# Editing a minibinder against a cytosolic protein from Granulibacter bethesdensis

The target is a cytosolic protein from Granulibacter bethesdensis, or possibly one domain of it.

Target sequence: MSDSKNQTEQDSDPLISKLSLALARLPPGNLASLRRAIPGHGCPEFWRIFYSQKLDQDRKYNDQAWEWVMIAIARLTPTGQPLIRSGNKEDFKLSAHNSDISLGQALSDANVSEKRFTGLLNAPFVQRREMVMRLVHVLSAARARFNMNDIAQLLVQEHHDPRATNNPLRKLAKDYYHASDVKEKEKANA

Starting minibinder sequence: MKLEDVTLEELKAYFEEELPIDFENVYDESKSDEENLNALKAYFEKELGEESDYEALGRFIERHF

Computed backbone of the complex, before any changes:
């Protein structure tokens, strides 16, 4: 009896995946408004989705944290591609979420410099949030699709605990430097 | 891509759509178009300014203009 459920169970964050898809299905004007929102300034589209997606009932993040996460995912969701009921064509579904590619991989693939990346790792939380949103513009321009849980963790973890076994900054660094090492080895062999 | 060739319309739209937090910090409606264009260009060069940022701006302009 074959049992491959470990990857499915480990990769499942149905809330982030469902939110990402819901954002991709927004009417273009609503998506555009959310993409331009600044966390904390009030955005009706955020509150509408917050309640319709039942994020108020989820104890994973508070509402302020969800605002940052939702706006980031919205900015990573391409504009000008309305939801069309024509099947499962790759561009048609255009959710920003892809559980197979880490944020660290995506940053390396987009050629974000090591200097800029280490600045992100060393920044205090408030500055880190703003730096992440600047990096989102690079990722959005590349039409990067990656694990939205990775970027969510960076936007919500206000306090790092050096004793934590699942520190998201450590995972981010591992993934970025691994991807960068692979790229350097491929250039050397070319 | 060279910033000297970018119009205010293009750069303003780029900041509004992709960098709205940064836009709020730089753009000043009480100033002239030329002053705002120069401020946005200076900010881009100082706070962004890497090859990946120029590529992102170029892709945005190509897609929207």
């Amino acid at each position: 009896m074959s049992d491959s459920k470990n990857q499915t169970e480990q990769d499942s964050d149905p809330l982030i995946s469902k939110l990402s898809l819901a954002l991709a299905r927004l009417p273009p004007g609503n998506l555009a408004s959310l993409r331009r929102a600044i966390p904390g300034h009030g955005c009706p589209e955020f509150w509408r989705i917050f309640y319709s997606q039942k994020l108020d009932q989820d104890r994973k993040y508070n509402d302020q944290a969800w605002e940052w996460v939702m706006i980031a995912i919205a900015r990573l969701t391409p504009t000008g591609q309305p939801l069309i009921r024509s099947g499962n064509k790759e561009d048609f579904k255009l959710s920003a979420h892809n559980s197979d590619i880490s944020l660290g991989q995506a940053l390396s693939d987009a050629n974000v410099s090591e200097k800029r990346f280490t600045g992100l790792l060393n920044a205090p939380f408030v500055q880190r949030r703003e730096m992440v949103m600047r990096l989102v513009h690079v990722l959005s321009a590349a039409r990067a699709r990656f694990n939205m849980n990775d970027i969510a963790q960076l936007l919500v973890q206000e306090h790092h605990d050096p004793r934590a076994t699942n520190n998201p900054l450590r995972k981010l660094a591992k993934d970025y430097y691994h991807a960068s090492d692979v790229k350097e080895k491929e250039k050397a062999n070319a | 891509m060279k910033l000297e060739d970018v119009t205010l319309e293009e750069l303003k739209a780029y900041f509004e759509e992709e960098l709205p937090i940064d836009f709020e910090n730089v753009y000043d409606e009480s100033k002239s178009d030329e002053e705002n264009l120069n401020a946005l260009k200076a900010y881009f060069e100082k706070e962004l300014g890497e090859e990946s940022d120029y590529e992102a701006l170029g892709r945005f302009i190509e897609r929207h203009f």

All structures and binding outcomes described here are computed predictions, not measurements.

## R59→I

The first mutant places isoleucine in helix 4 of the binder, where R59 rests against target A141. The edit is predicted to strengthen binding, and this mutant becomes the incumbent, the design on which further edits are made. I59 only grazes A141, and hydrogen bonds are lost from binder D53 to target H137 and from binder R63 to the A141 backbone. The contacts do not explain the gain.

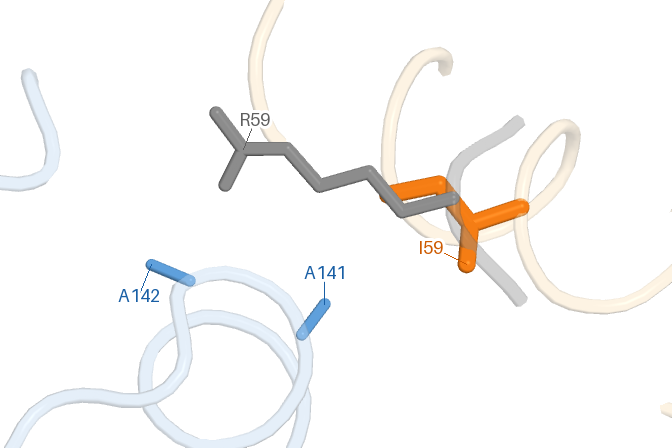
R59→I beside target A141 and A142, with the old side chain in gray, the new one in orange and target residues in blue. In every panel, a dashed line is a polar contact in that particular model; only those that persist from model to model count as bonds in the text.

## P20→L

Binder P20, in helix 2, lies against target R36, I38 and R75. With leucine in its place, predicted binding is much weaker, and the incumbent stands. The mutant cannot be placed on the target with confidence. Proline's compact ring and restricted backbone may set the start of this helix in a way that leucine cannot.

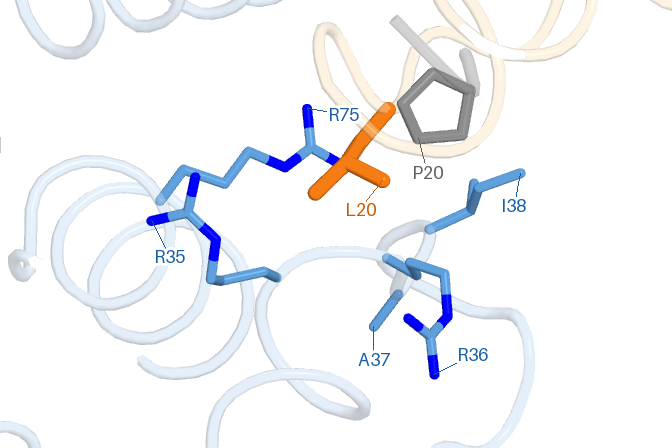
P20→L, overlaid on the incumbent's pose, near target R36, I38 and R75.

## L19→K and I21→Y

Two hydrophobic binder residues change together: loop residue L19, which contacts target R134 and H137, and I21 of helix 2, which contacts target I38, P39, W68 and M133. The pair is expected to reduce affinity greatly and is discarded. No reliable binding arrangement emerges. Lysine would bring positive charge near R134, and tyrosine may be too bulky, but their effects cannot be separated.

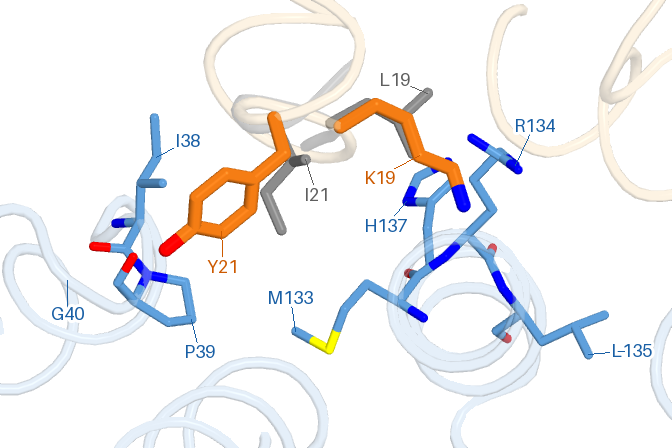
L19→K and I21→Y, overlaid on the incumbent's pose, with target I38, P39, M133, R134 and H137.

## E17→Y and I59→K

In binder helix 1, E17 lies against target R36 and forms a salt bridge with it. It becomes tyrosine, while binder I59, in marginal contact with target A141, becomes lysine. Predicted binding is stronger, and both edits enter the incumbent.

Y17 contacts target R36 and L83, and K59 settles against A141. Binder D53 regains its hydrogen bond to target H137, and binder F60 and R63 reach target L83 and R85, respectively. Binder I21 loses target M133, and binder E24 its hydrogen bond to target H41. Broader packing may outweigh the lost salt bridge, though neither edit can be credited alone.

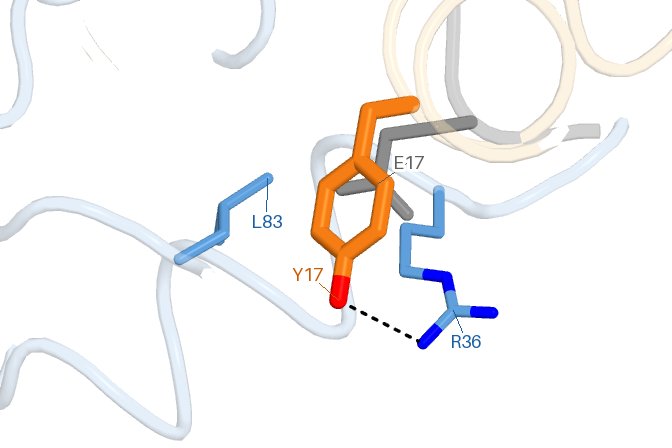
E17→Y with target R36 and L83.

## L48→F

Phenylalanine replaces L48, which sits in binder helix 3 against target R134. This is expected to enhance affinity, and F48 is carried forward. The ring touches both R134 and target H137, suggesting that a larger, flatter side chain covers this patch better. Elsewhere, binder Y17 gains hydrogen bonds to target R35 and T79, and binder E18 gains one to target S140, while binder L19, P20 and I21 each give up some packing.

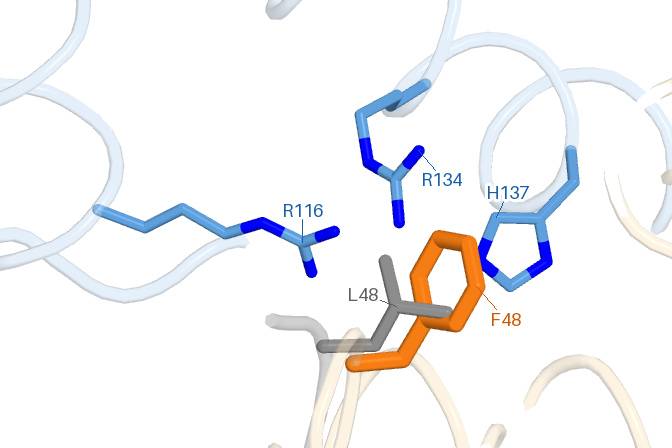
L48→F with target R116, R134 and H137.

## L19→A

Binder loop residue L19, now resting on target H137, is shortened to alanine. The edit is predicted to be very harmful, so leucine stays. A19 makes no consistent contact with the target, and binder S52 loses its hydrogen bond to target R116. A methyl group is probably too short to supply the nonpolar surface that leucine presents to H137.

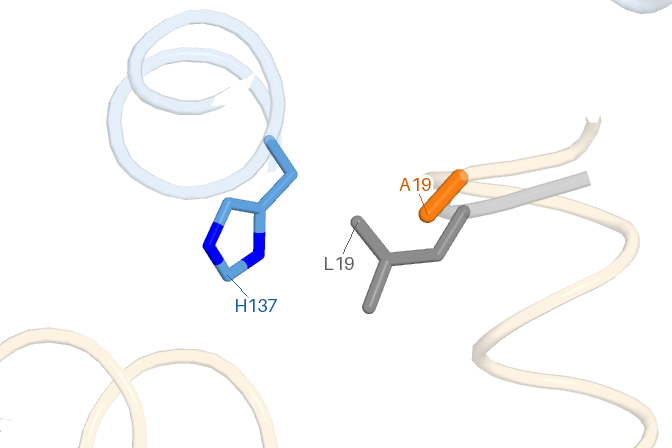
L19→A beside target H137.

## Y17→N and S52→Y

Binder Y17, in helix 1, lies against target R35 and T79, hydrogen bonding to R35 through its own backbone and to the backbone of T79. Binder S52, in helix 4, hydrogen bonds to target R116. Changing them to asparagine and tyrosine is predicted to weaken binding sharply, and neither edit is kept. The modelled complex is too uncertain to interpret. Loss of the ring at 17, crowding at 52, or both could be responsible.

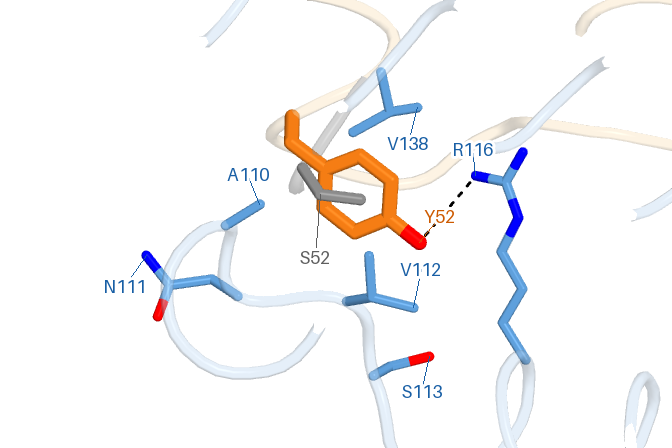
S52→Y among target V112, S113, R116 and V138.

## D53→N

D53 of binder helix 4 forms a salt bridge with target R116, and both touches and hydrogen bonds to target H137. Substituting asparagine leaves predicted binding far weaker, and the incumbent is unchanged. No dependable pose is found. Because asparagine is almost the same size and can still hydrogen bond, the negative charge is probably what matters.

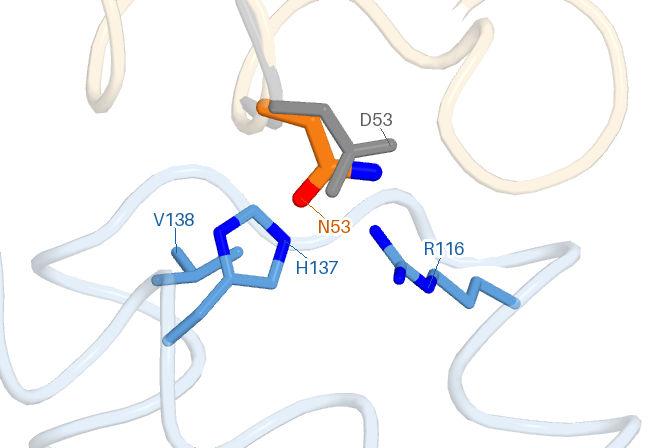
D53→N, overlaid on the incumbent's pose, with target R116, H137 and V138.

## F48→I

The ring of binder F48, spanning target R134 and H137 from helix 3, gives way to isoleucine. Affinity is expected to fall steeply, so phenylalanine remains. The mutant's position on the target is unresolved. Leucine served here earlier, so a ring is not essential; isoleucine, which branches next to the backbone, may suit the helix or the available space less well than either.

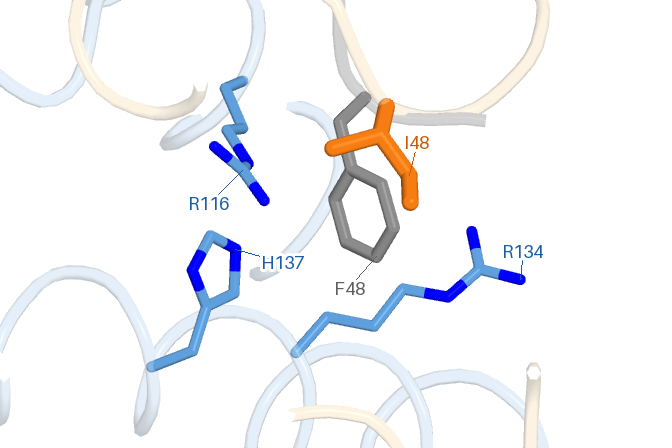
F48→I with target R116, R134 and H137.

## E18→W

Tryptophan replaces E18 of binder helix 1, which makes a salt bridge with target R35, hydrogen bonds to target S140 and touches target H137. The edit is predicted to be highly harmful and is dropped. The binder has no well-defined placement afterward. Removing the charge and inserting a bulky ring into a polar site could both contribute.

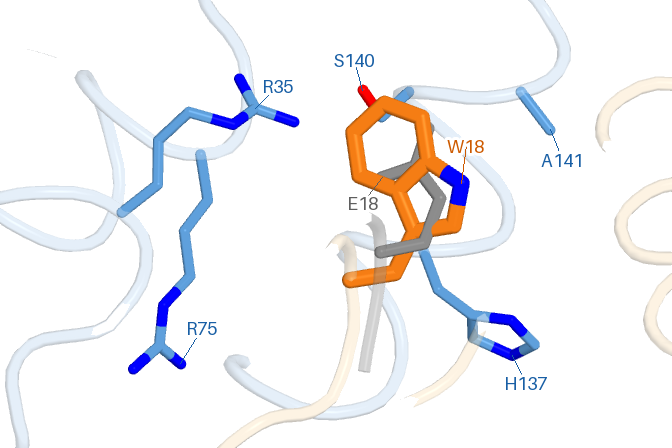
E18→W with target R35, R75, H137 and S140.

## A56→L

Binder A56, in helix 4, lightly brushes target H137, V138 and A141. Enlarging it to leucine is expected to reduce affinity severely, and alanine is retained. There is no trustworthy pose to inspect. The helix probably passes too close to the target for leucine to fit: light contact need not mean spare room.

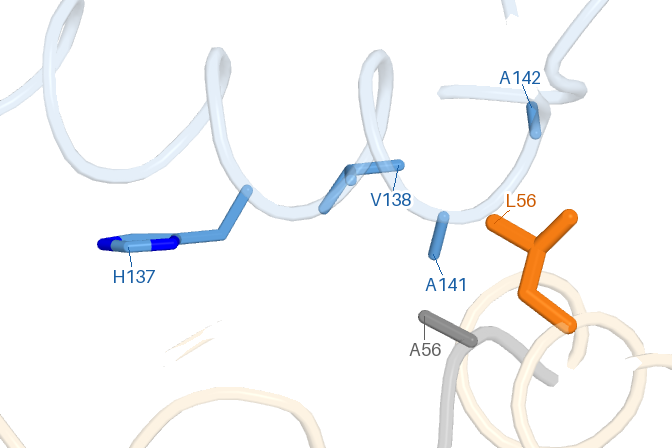
A56→L facing target H137, V138 and A141.

## E50→D

Binder loop residue E50, which hydrogen bonds to target S113 and leans on target R116, is shortened to aspartate. Predicted binding is about the same, and the incumbent keeps E50. D50 stays against R116 and trades the hydrogen bond for a salt bridge with that arginine, while binder S52 gains contact with target V112. These changes appear to balance.

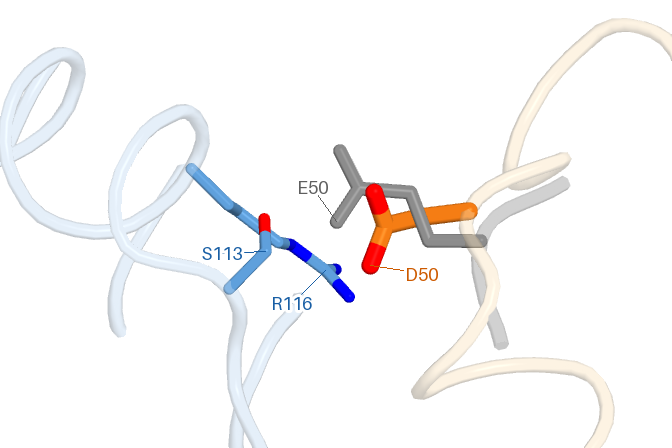
E50→D with target S113 and R116.

## I21→E

Glutamate takes the place of binder I21, which touches target I38 from helix 2. This is predicted to weaken binding and is not adopted. E21 keeps the I38 contact and forms a salt bridge with target R75, and binder Y43, A56 and K59 also gain contacts. However, binder Y17 loses its hydrogen bonds to target R35 and T79 and its packing against T79. That disturbance may cost more than the new interactions return.

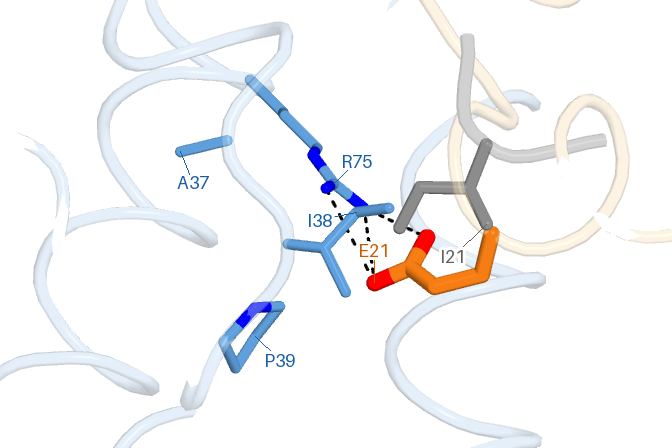
I21→E near target I38, P39 and R75.

## E18→G and Y43→E

This mutant removes the side chain of binder E18, which engages target R35, H137 and S140, and puts glutamate at binder Y43, which skims target R134 from helix 3. Predicted binding is much weaker, and both edits are set aside. The complex cannot be modelled confidently. Losing the R35 salt bridge and loosening helix 1 with glycine are plausible causes, but the edit at 43 may also matter.

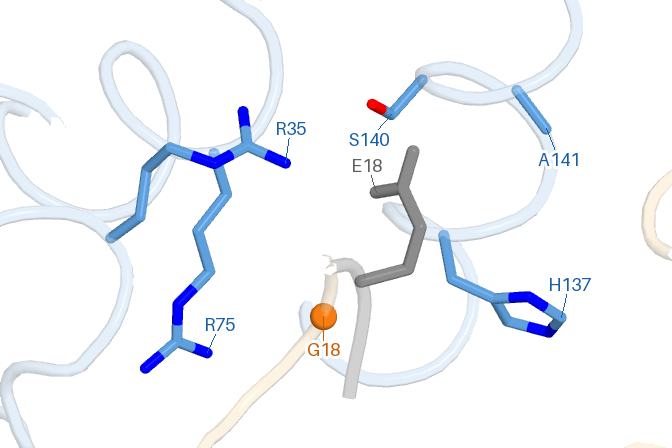
E18→G, overlaid on the incumbent's pose, with target R35, H137 and S140.

## E50→F

Binder E50, in its loop against target S113 and R116, now becomes phenylalanine. A large drop in affinity is expected, and the incumbent holds. Where the mutant would sit is unclear. Since aspartate is tolerated, this position seems to accept either acid more readily than a large nonpolar ring.

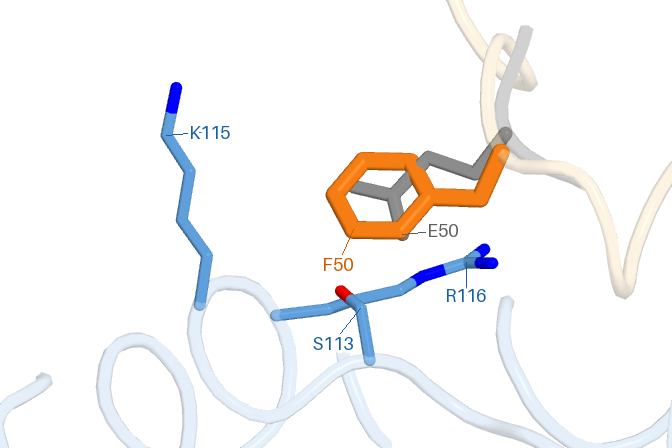
E50→F, overlaid on the incumbent's pose, with target S113, K115 and R116.

## I21→G

Glycine replaces binder I21, removing the helix 2 side chain that meets target I38. The edit is predicted to be harmless, but brings no clear gain and is not kept. G21 scarcely reaches I38. That packing apparently contributes little, which suggests that the penalty for glutamate here comes from what it introduces.

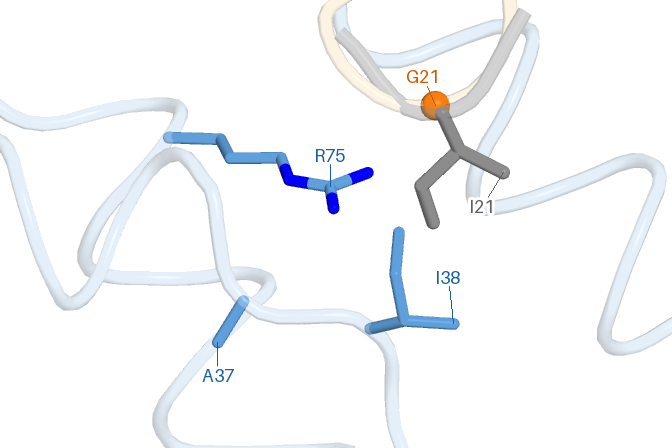
I21→G with target A37, I38 and R75.

## E18→Y

Tyrosine is placed at binder E18, the helix 1 partner of target R35, H137 and S140. It is predicted to weaken binding greatly, so glutamate stays. Y18 lies against target H137, S140 and A141 without the former salt bridge or hydrogen bond. Binder Y43 gains a hydrogen bond to target R134, but binder Y17 and S52 lose theirs to target T79 and R116. Together with the tryptophan and glycine mutants, this suggests that the site needs the carboxylate and that packing is no substitute.

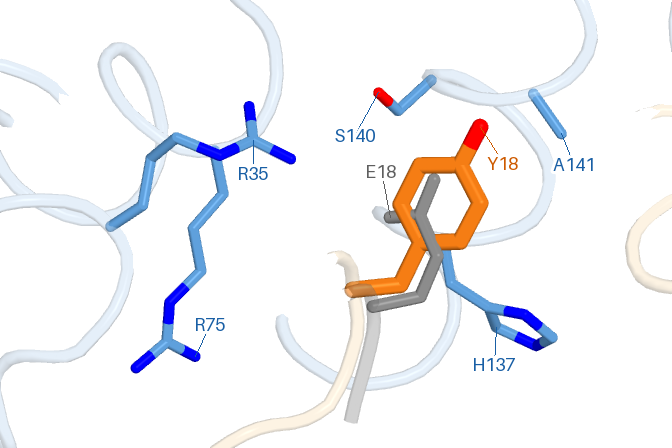
E18→Y with target R35, H137, S140 and A141.

## S52→E

Binder S52, which hydrogen bonds to target R116 from helix 4, is changed to glutamate. The edit is predicted to be helpful and joins the incumbent. E52 forms a salt bridge with R116, hydrogen bonds to the backbone of target S113, and lies against target V112 and V138. Binder E50 releases S113 and R116, while binder I21 gains contact with target R36. E52 seems to take over the role of E50 while adding nonpolar contact along its longer side chain.

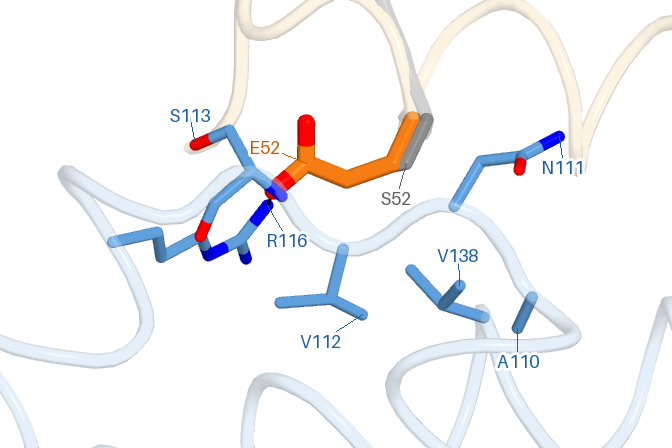
S52→E among target V112, S113, R116 and V138.

## E17→Y, L48→F, S52→E and R59→K together

The best design overall carries these four changes. Its predicted binding is far stronger than that of the starting design, and its interface is modelled with confidence.

Final sequence: MKLEDVTLEELKAYFEYELPIDFENVYDESKSDEENLNALKAYFEKEFGEEEDYEALGKFIERHF

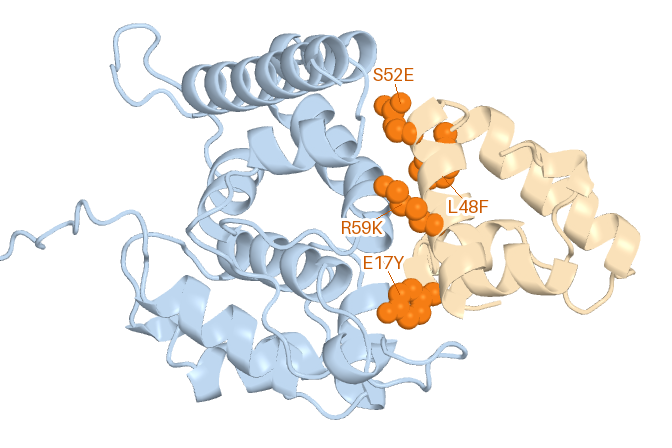
The final complex, with the target in pale blue, the binder in pale orange and side chains that differ from the start as orange spheres.

The predictions favor a binder that meets this target's arginines with well-placed acids: E18 for target R35, and E52 and D53 for target R116. They also favor surrounding target H137 with nonpolar and aromatic side chains, notably binder L19 and F48; binder Y14 and F44 contact it too, though neither is tested. Binder position 20 is best left as proline and position 56 small. Binder Y17 covers target R35 and T79, but its benefit is never isolated from that of binder K59.

The predictions disfavor neutralizing binder position 53, placing aromatic rings at 18 or 50, shortening 19 to alanine, and using isoleucine at 48. Position 21 tolerates glycine but fares worse with glutamate despite a new salt bridge, so added negative charge appears useful only where it fits the rest of the interface.